Engineer: This site sets a mixed chemical problem. A greasy patch needs covering, but an arginine and a glutamate sit close by, and both want polar or oppositely charged partners. The target is a response regulatory domain-containing protein from an unclassified Elusimicrobiota, perhaps one domain of it.
Target sequence: MEKKLLVIDDNDEYRGLMLQYFSGKGYIVDAVCSGRQGVEKALLGRPDIIILDAMMPRFSGVEVLRELQVDELTSSIPVLLVSGHAFDDGIKTLFCLEPNCADFLPKSADLAPLHRKIEECLSKW
The starting binder is an 86-residue minibinder.
Starting binder sequence: SDEEEEREREIEELTRLGIYARRVLNRARRRGDRRFARLLDRLLTLVYALLLEPSPELWDEYREVRREFDRNDRRFRREDRRRGYR

Structure prediction before any mutation:
Amino acid sequence: MEKKLLVIDDNDEYRGLMLQYFSGKGYIVDAVCSGRQGVEKALLGRPDIIILDAMMPRFSGVEVLRELQVDELTSSIPVLLVSGHAFDDGIKTLFCLEPNCADFLPKSADLAPLHRKIEECLSKW
Amino acid sequence: SDEEEEREREIEELTRLGIYARRVLNRARRRGDRRFARLLDRLLTLVYALLLEPSPELWDEYREVRREFDRNDRRFRREDRRRGYR
């Protein structure tokens, strides 16, 4: 069965890279450029997993993560947070205490590690 | 450097506070303390924001919310002790 992936990232290039890569892997991919669009798409599209940029302006990834938690239609969807900024293990530990946050990963042009994490999450969640 | 050490201390302190606040939030929700739960939600949002992208404006807001949190946390802990003596 094909899995639905929602990508929420305001970086046009990275969003395009993920769309191309994961569509080529057989996912049904929705990609949006803002947190507000992301919450709306999660409610309507009911993705199996969300890839969420932690560092978006105005409706930040943290706000999206927490908004998804409070609605019963979206609270069970696993979220993988990604960031282009360096972070330490303490910060990762804190974010992963949020019940819907499955992991917090660095952004990379090499999407293979992200793909492996997505497969892990889909097998467990 | 002194700047790197100060940031590391900030990260450590914010992380510890976030972990503590998250646990207290769960208890506040179970007890139906809605006002304290909302305050904890706001505090957590500020903690996350300061860990990712600090600014003087965020620090100012954090300090205001933190003072209110400290008062309510003391009250909340006193209530826990009284329940434990029953």

Analyst: Every structure here is computed, and so is every verdict on whether a change strengthens, weakens or preserves binding; none is measured. In the starting model, binder Ile11 and Leu51 pack on target Ile91, while binder Leu52 reaches Ala54, Met55, Phe95 and Phe104. Binder Tyr48 covers Val62, Leu94 and Phe95 and hydrogen-bonds to Glu98. Binder Arg22 pairs with target Glu98, and binder Asp41 with target Arg66.

Engineer: Take that as the parent sequence. What does mutating Ile11 to Gln and Arg22 to Glu, both on helix 1, do to affinity for the target?

Analyst: It leaves predicted affinity about unchanged, so the parent stays. Gln11 only grazes target Ile91, where Ile11 packs. Glu22 swaps the salt bridge to Glu98 for one to Arg66, but now sits near Glu98, a like charge. Probably the new charge pairing offsets what is lost.

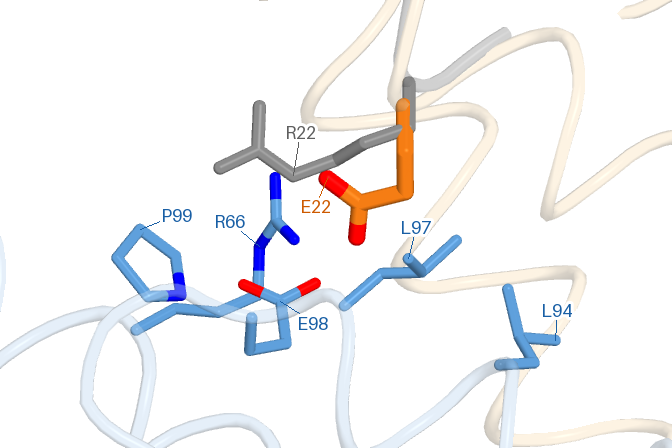
Binder Arg22 to Glu near target Arg66, Leu97 and Glu98, with the old side chain gray, the new one orange and the target's residues blue. These views use one predicted model apiece and draw its polar contacts as dashes; the text follows the consensus of the predictions, so the two can differ.

Engineer: A colleague thinks the Leu44 to Pro, Leu51 to Met variant binds more poorly than the parent. Is that true?

Analyst: Yes, the prediction agrees: it is worse, and the parent stays. On helix 2, Leu44 lightly touches target Arg66 and Leu51 packs on Ile91. The variant has no reliable modelled pose, so its new contacts can't be read. Proline disrupts helices, which may contribute, but the two mutations aren't separated.

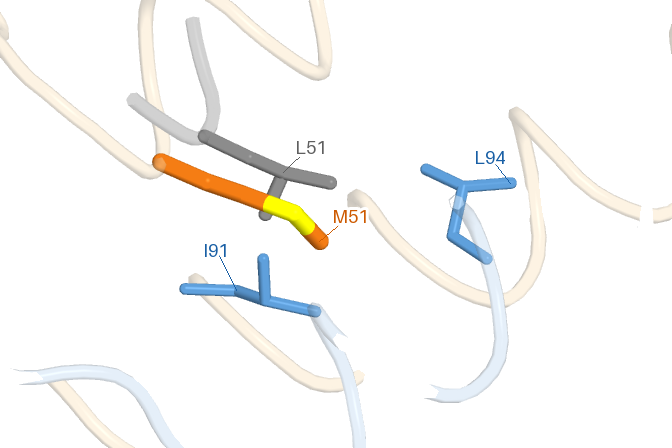
Binder Leu51 to Met, near target Ile91 and Leu94.

Engineer: Where does the variant with Leu44 to Pro and Tyr48 to His land relative to the parent?

Analyst: Below it, by prediction, and the parent is kept. Tyr48 packs on target Val62, Leu94, Phe95 and Glu98, and hydrogen-bonds to Glu98. Again the model settles on no trustworthy pose. Histidine is smaller and more polar than tyrosine, so it may cover the greasy residues less well, but Pro44 could equally be responsible.

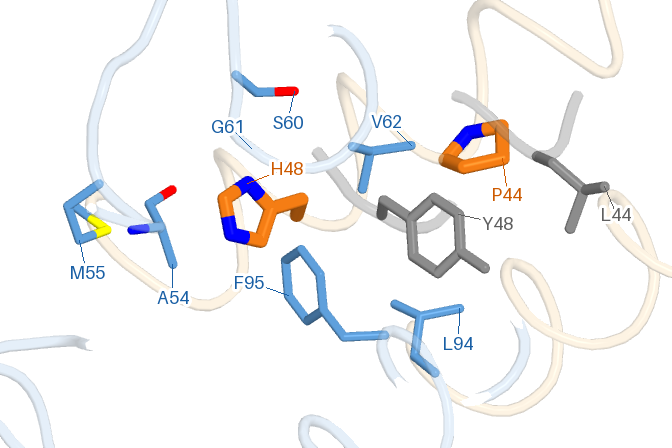
Binder Tyr48 to His and Leu44 to Pro, near target Val62, Leu94 and Phe95.

Engineer: Tell me what Thr15 to His, on helix 1, does to affinity for the target.

Analyst: Nothing much: predicted affinity is about the same, and the parent stands. His15 still packs on target Gly90 and adds a hydrogen bond to the backbone of Ile91. Leu44 now packs on Arg66, but Ile11 no longer packs on Ile91. The gains and the loss plausibly cancel.

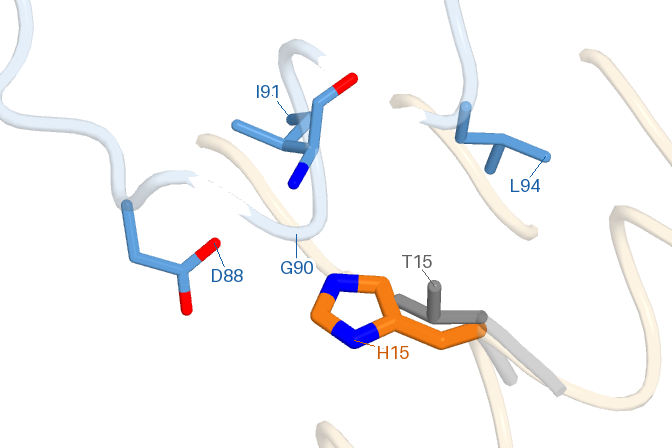
Binder Thr15 to His, near target Gly90 and Ile91.

Engineer: Does the variant with Ile11 to Phe, Asp41 to Gly and Leu51 to Trp bind more poorly than the parent, as my colleague expects?

Analyst: Your colleague's view matches the prediction: it is worse, so none of the three is carried forward. The parent has Ile11 and Leu51 on target Ile91, and Asp41 in a salt bridge with Arg66. Glycine has no side chain to replace that charge, a likely cost. With three mutations and no dependable pose, the blame can't be divided.

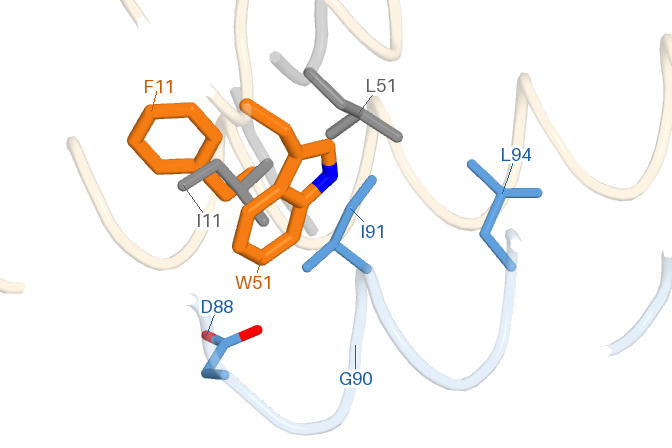
Binder Leu51 to Trp and Ile11 to Phe, near target Gly90, Ile91 and Leu94.

Engineer: Where does Thr45 to Ala, on helix 2, land relative to the parent?

Analyst: On par, by prediction, and the parent is unchanged. Thr45 only brushes target Arg66, and Ala45 makes no lasting contact with the target. Little is there to lose, which probably explains the result.

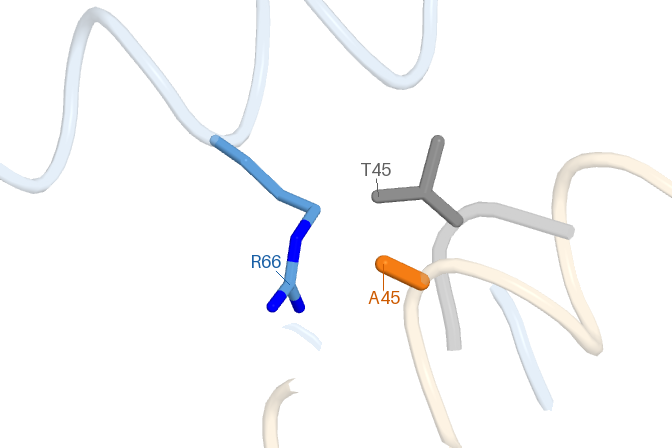
Binder Thr45 to Ala, near target Arg66.

Engineer: What does Ile19 to Val, on helix 1, do to affinity?

Analyst: Predicted affinity stays about where it is, and Ile19 remains in the parent. Ile19 lightly touches target Leu94 and Leu97; Val19 lightly touches only Leu94. Valine is slightly smaller, and a contact this weak seems to contribute little either way.

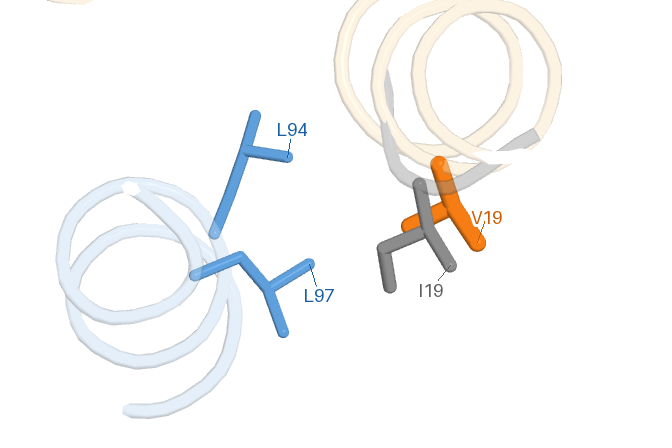
Binder Ile19 to Val, near target Leu94 and Leu97.

Engineer: Same position, larger side chain: is the Ile19 to Phe variant a poorer binder than the parent, as my colleague believes?

Analyst: No, it is predicted to bind far more strongly, and it becomes the new parent. Where Ile19 only skims Leu94 and Leu97, Phe19 packs on both and on target Thr93. The larger aromatic side chain likely fills space that isoleucine leaves open. This is a single mutation, so the gain belongs to it.

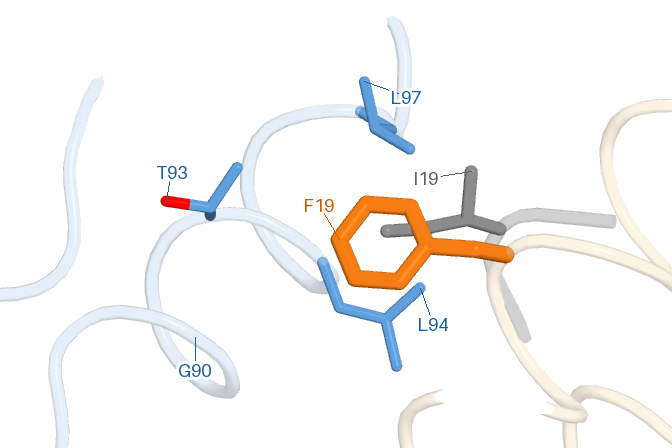
Binder Ile19 to Phe, near target Thr93, Leu94 and Leu97.

Engineer: With Phe19 in place, where does Tyr48 to Val land relative to the parent?

Analyst: Far below it, by prediction, so Tyr48 stays. In the parent it packs on target Val62, Leu94, Phe95 and Glu98, with a hydrogen bond to Glu98. The variant gives no reliable pose. Valine has neither the ring nor the hydroxyl, so it can't do both jobs, a likely reason for the drop.

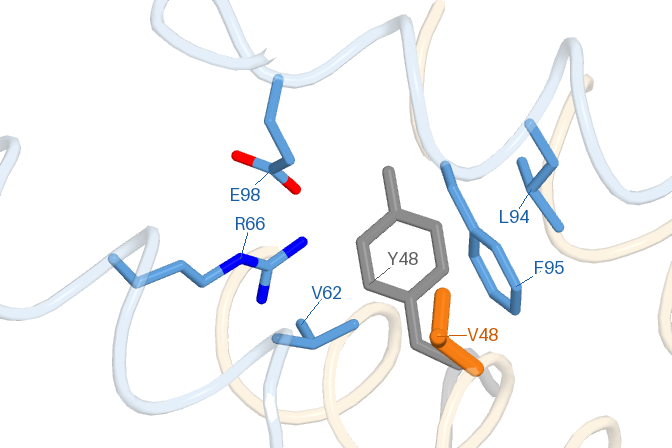
Binder Tyr48 to Val, near target Val62, Leu94, Phe95 and Glu98.

Engineer: What do Arg22 to Gln, Asp41 to Asn and Ala49 to Leu together do to affinity?

Analyst: They raise it by a large margin, by prediction, and all three enter the parent. Gln22 keeps its packing on target Leu97 and trades the salt bridge to Glu98 for a hydrogen bond. Asn41 hydrogen-bonds to Arg66 instead of pairing by charge. Leu49 packs on Val62, where Ala49 has no steady contact. That added greasy contact may help, but nothing separates the three.

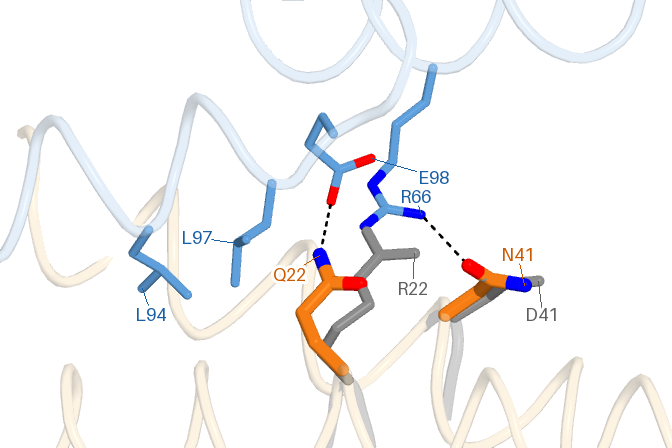
Binder Arg22 to Gln and Asp41 to Asn, near target Arg66, Leu97 and Glu98.

Engineer: Is my colleague right that Leu44 to Phe with Leu49 to Asp binds more poorly than this new parent?

Analyst: Right, and by a wide margin in the prediction; the parent stays. Leu44 lightly touches target Arg66, and Leu49 packs on Val62. The variant has no clear pose. A charged aspartate is a poor match for a greasy valine, a probable factor, though Phe44 isn't ruled out.

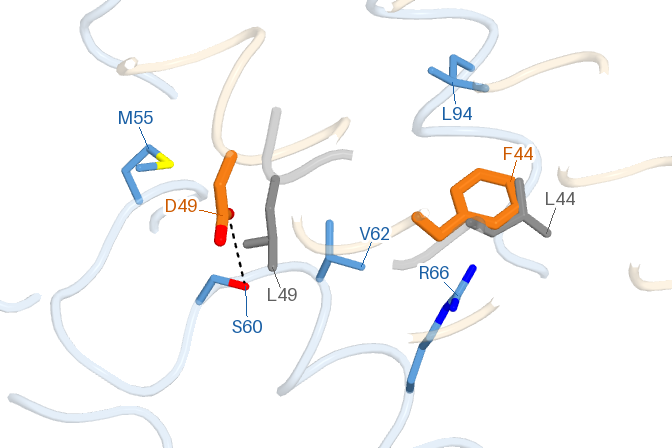
Binder Leu49 to Asp and Leu44 to Phe, near target Val62 and Arg66.

Engineer: Where does Ile11 to Trp with Asn41 to Tyr land?

Analyst: Far below the parent, as modelled, so neither is kept. Trp11 packs on target Asp88 as well as Ile91. Tyr41 packs on Arg66, but the hydrogen bond from Asn41 is gone. Elsewhere, Leu52 loses its packing on Ala54 and Phe87. The bulkier side chains may shift the binder, though which one matters is unresolved.

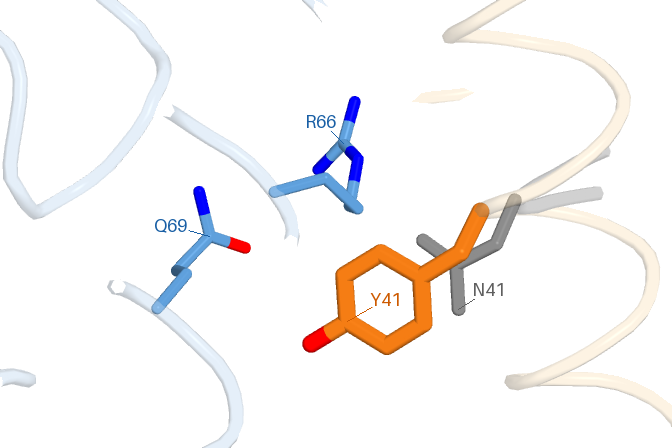
Binder Asn41 to Tyr, near target Arg66 and Gln69.

Engineer: What does combining Ile11 to Pro, Phe19 to Tyr and Leu52 to Tyr do to affinity?

Analyst: It lowers predicted affinity severely, and the parent is untouched. The three replaced residues cover target Ile91; Thr93, Leu94 and Leu97; and Ala54, Phe87, Phe95 and Phe104, respectively. No confident arrangement survives in the model. Proline within helix 1 is one plausible cause among three.

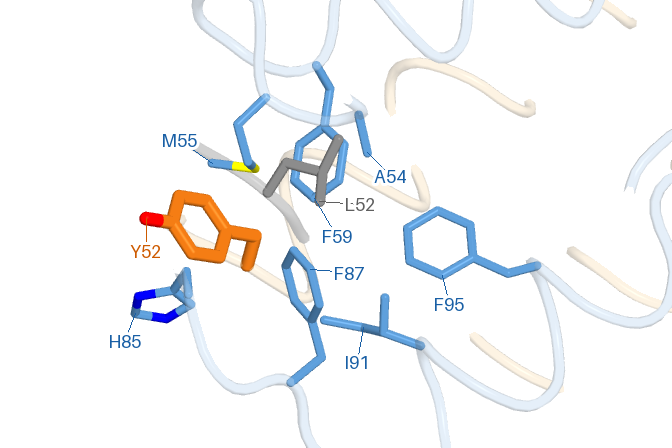
Binder Leu52 to Tyr, near target Ala54, Phe87 and Phe95.

Engineer: My colleague also expects Ile11 to Val, Tyr48 to Phe and Leu49 to Ala to bind more poorly than the parent. True?

Analyst: True by prediction, and far more poorly; the parent stays. Val11 still packs on target Ile91, and Phe48 on Val62, Leu94 and Phe95. But Phe48 lacks the hydroxyl and loses the hydrogen bond to Glu98, while Ala49 loses Val62. Gln22 and Thr45 also lose hydrogen bonds, to Glu98 and Arg66, though Leu44 gains packing on Arg66. The lost polar contacts likely matter, but the mutations can't be ranked.

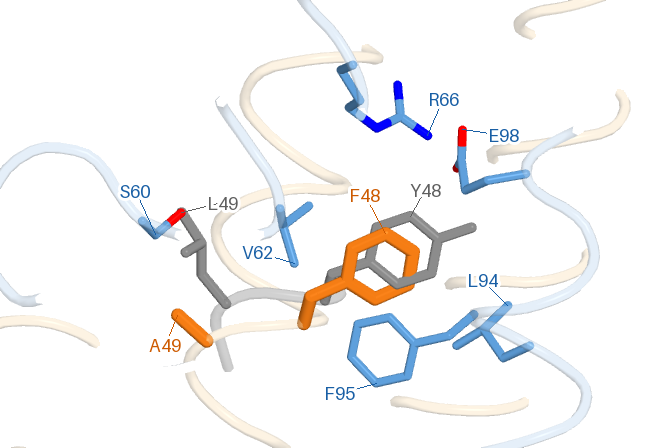
Binder Tyr48 to Phe and Leu49 to Ala, near target Val62, Leu94 and Glu98.

Engineer: Where does Leu40 to Ile, on helix 2, with Trp59 to Glu, on helix 3, land relative to the parent?

Analyst: Above it, by prediction, and both mutations join the parent. The contacts don't explain why: neither position steadily touches the target before or after, and binder Glu53 even loses its packing on Met55. The two mutations aren't separated either.

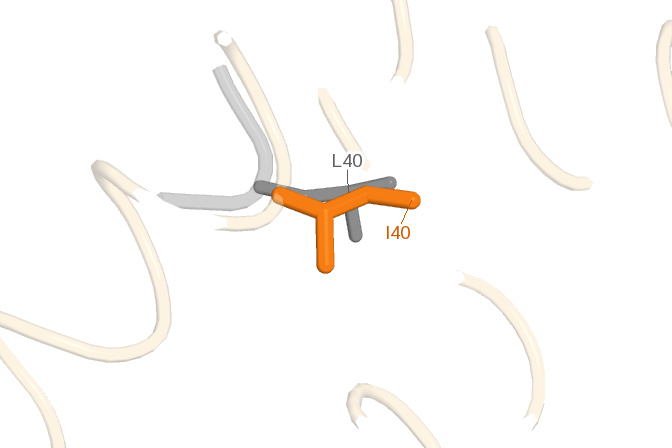
Binder Leu40 to Ile, with no target residue close enough to be drawn.

Engineer: Back to position 19. What does Phe19 to Met do to affinity?

Analyst: It lowers it greatly, by prediction, so Phe19 stays. Met19 packs on the same target residues, Thr93, Leu94 and Leu97, so the contacts alone don't account for the drop. The loss of the aromatic ring is the likeliest difference.

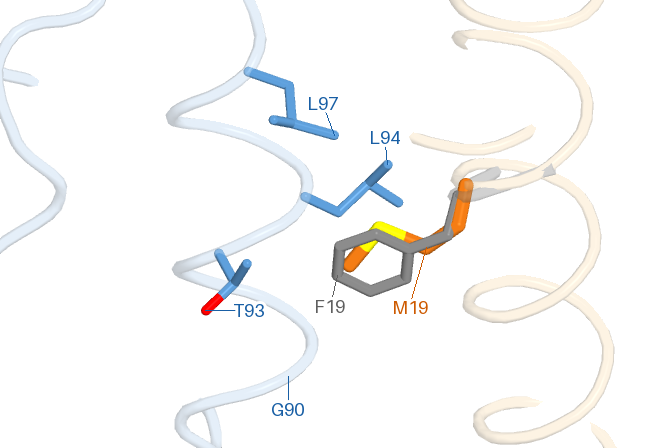
Binder Phe19 to Met, near target Thr93, Leu94 and Leu97.

Engineer: Does the variant with Gln22 to Tyr, Tyr48 to Gly and Leu52 to Ile also fall short of the parent, as my colleague thinks?

Analyst: Yes, far short in the prediction, and the parent is retained. Tyr22 keeps target Leu97 but loses the hydrogen bond to Glu98. Gly48 only grazes Val62 and Phe95, and Ile52 drops Ala54 and Phe104. Glycine's missing side chain probably uncovers much of the patch, but the other two may add to the loss.

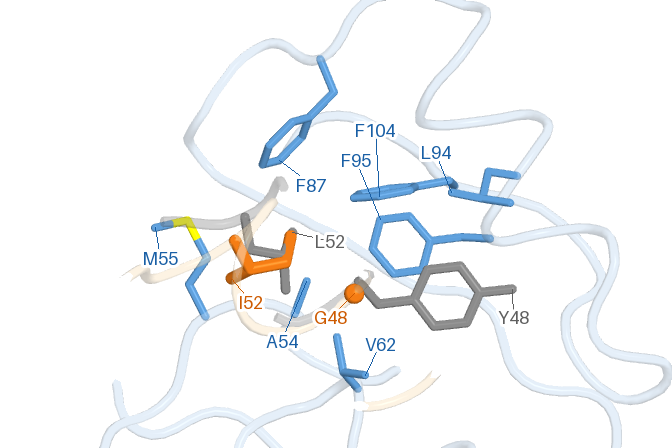
Binder Leu52 to Ile and Tyr48 to Gly, near target Val62, Phe95 and Phe104.

Engineer: And where does Gln22 to Arg with Asn41 to Ser land?

Analyst: Far below the parent, by prediction, so neither is adopted. Arg22 regains the salt bridge to target Glu98 but sits near Arg66, a like charge. Ser41 barely reaches Arg66, where Asn41 packs and hydrogen-bonds. Serine's shorter side chain may explain that loss; the share of each mutation is unknown.

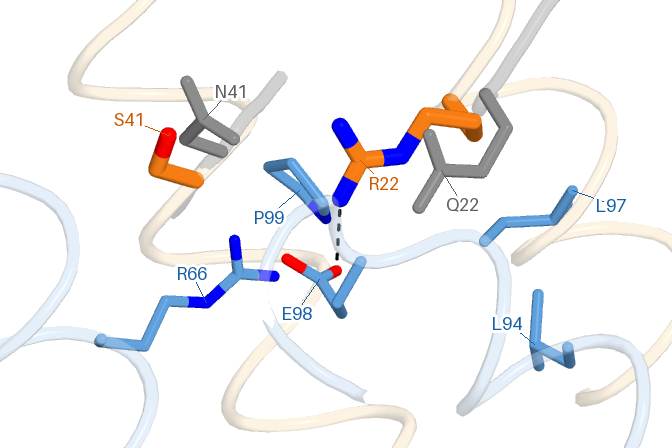
Binder Gln22 to Arg and Asn41 to Ser, near target Arg66, Leu97 and Glu98.

Engineer: Which sequence is best overall, then?

Analyst: The parent that stands now, predicted to bind far better than the starting design. It carries Ile19 to Phe, Arg22 to Gln, Leu40 to Ile, Asp41 to Asn, Ala49 to Leu and Trp59 to Glu.
Final binder sequence: SDEEEEREREIEELTRLGFYAQRVLNRARRRGDRRFARLINRLLTLVYLLLLEPSPELEDEYREVRREFDRNDRRFRREDRRRGYR

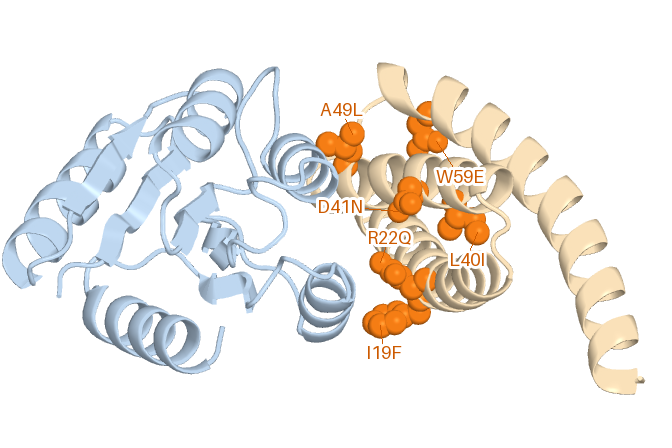
The whole final complex, with the target pale blue, the binder pale orange and the side chains that differ from the start as orange spheres.

Engineer: What does this target want from a binder?

Analyst: The predictions favor an aromatic ring over target Thr93, Leu94 and Leu97. At binder position 19, phenylalanine clearly beats isoleucine and methionine in single changes, and valine is no better than isoleucine. They also favor tyrosine at 48, which joins greasy cover to a hydrogen bond with Glu98. Valine alone is far worse there, and histidine, phenylalanine and glycine appear only in losing combinations.

Around these, keep greasy side chains: Leu52 over the Ala54, Phe87, Phe95 and Phe104 pocket, Leu51 and Ile11 on Ile91, and Leu49 on Val62. The support is softer here, because every replacement at these positions is tested alongside others, and Ile11 to Gln sits in a pair that costs nothing.

Near Arg66 and Glu98, neutral hydrogen-bonding side chains, Asn41 and Gln22, belong to the best design, though their benefit is never isolated from Leu49. Thr45 also hydrogen-bonds to Arg66 in the final model, yet alanine there costs nothing in the starting design.

Avoid losing the ring at 19 or trimming Tyr48. Be wary of proline within the helices and of an acid facing Val62, since both occur only in losing combinations. And leave room for surprises: Ile40 and Glu59 arrive with a predicted gain that no contact explains.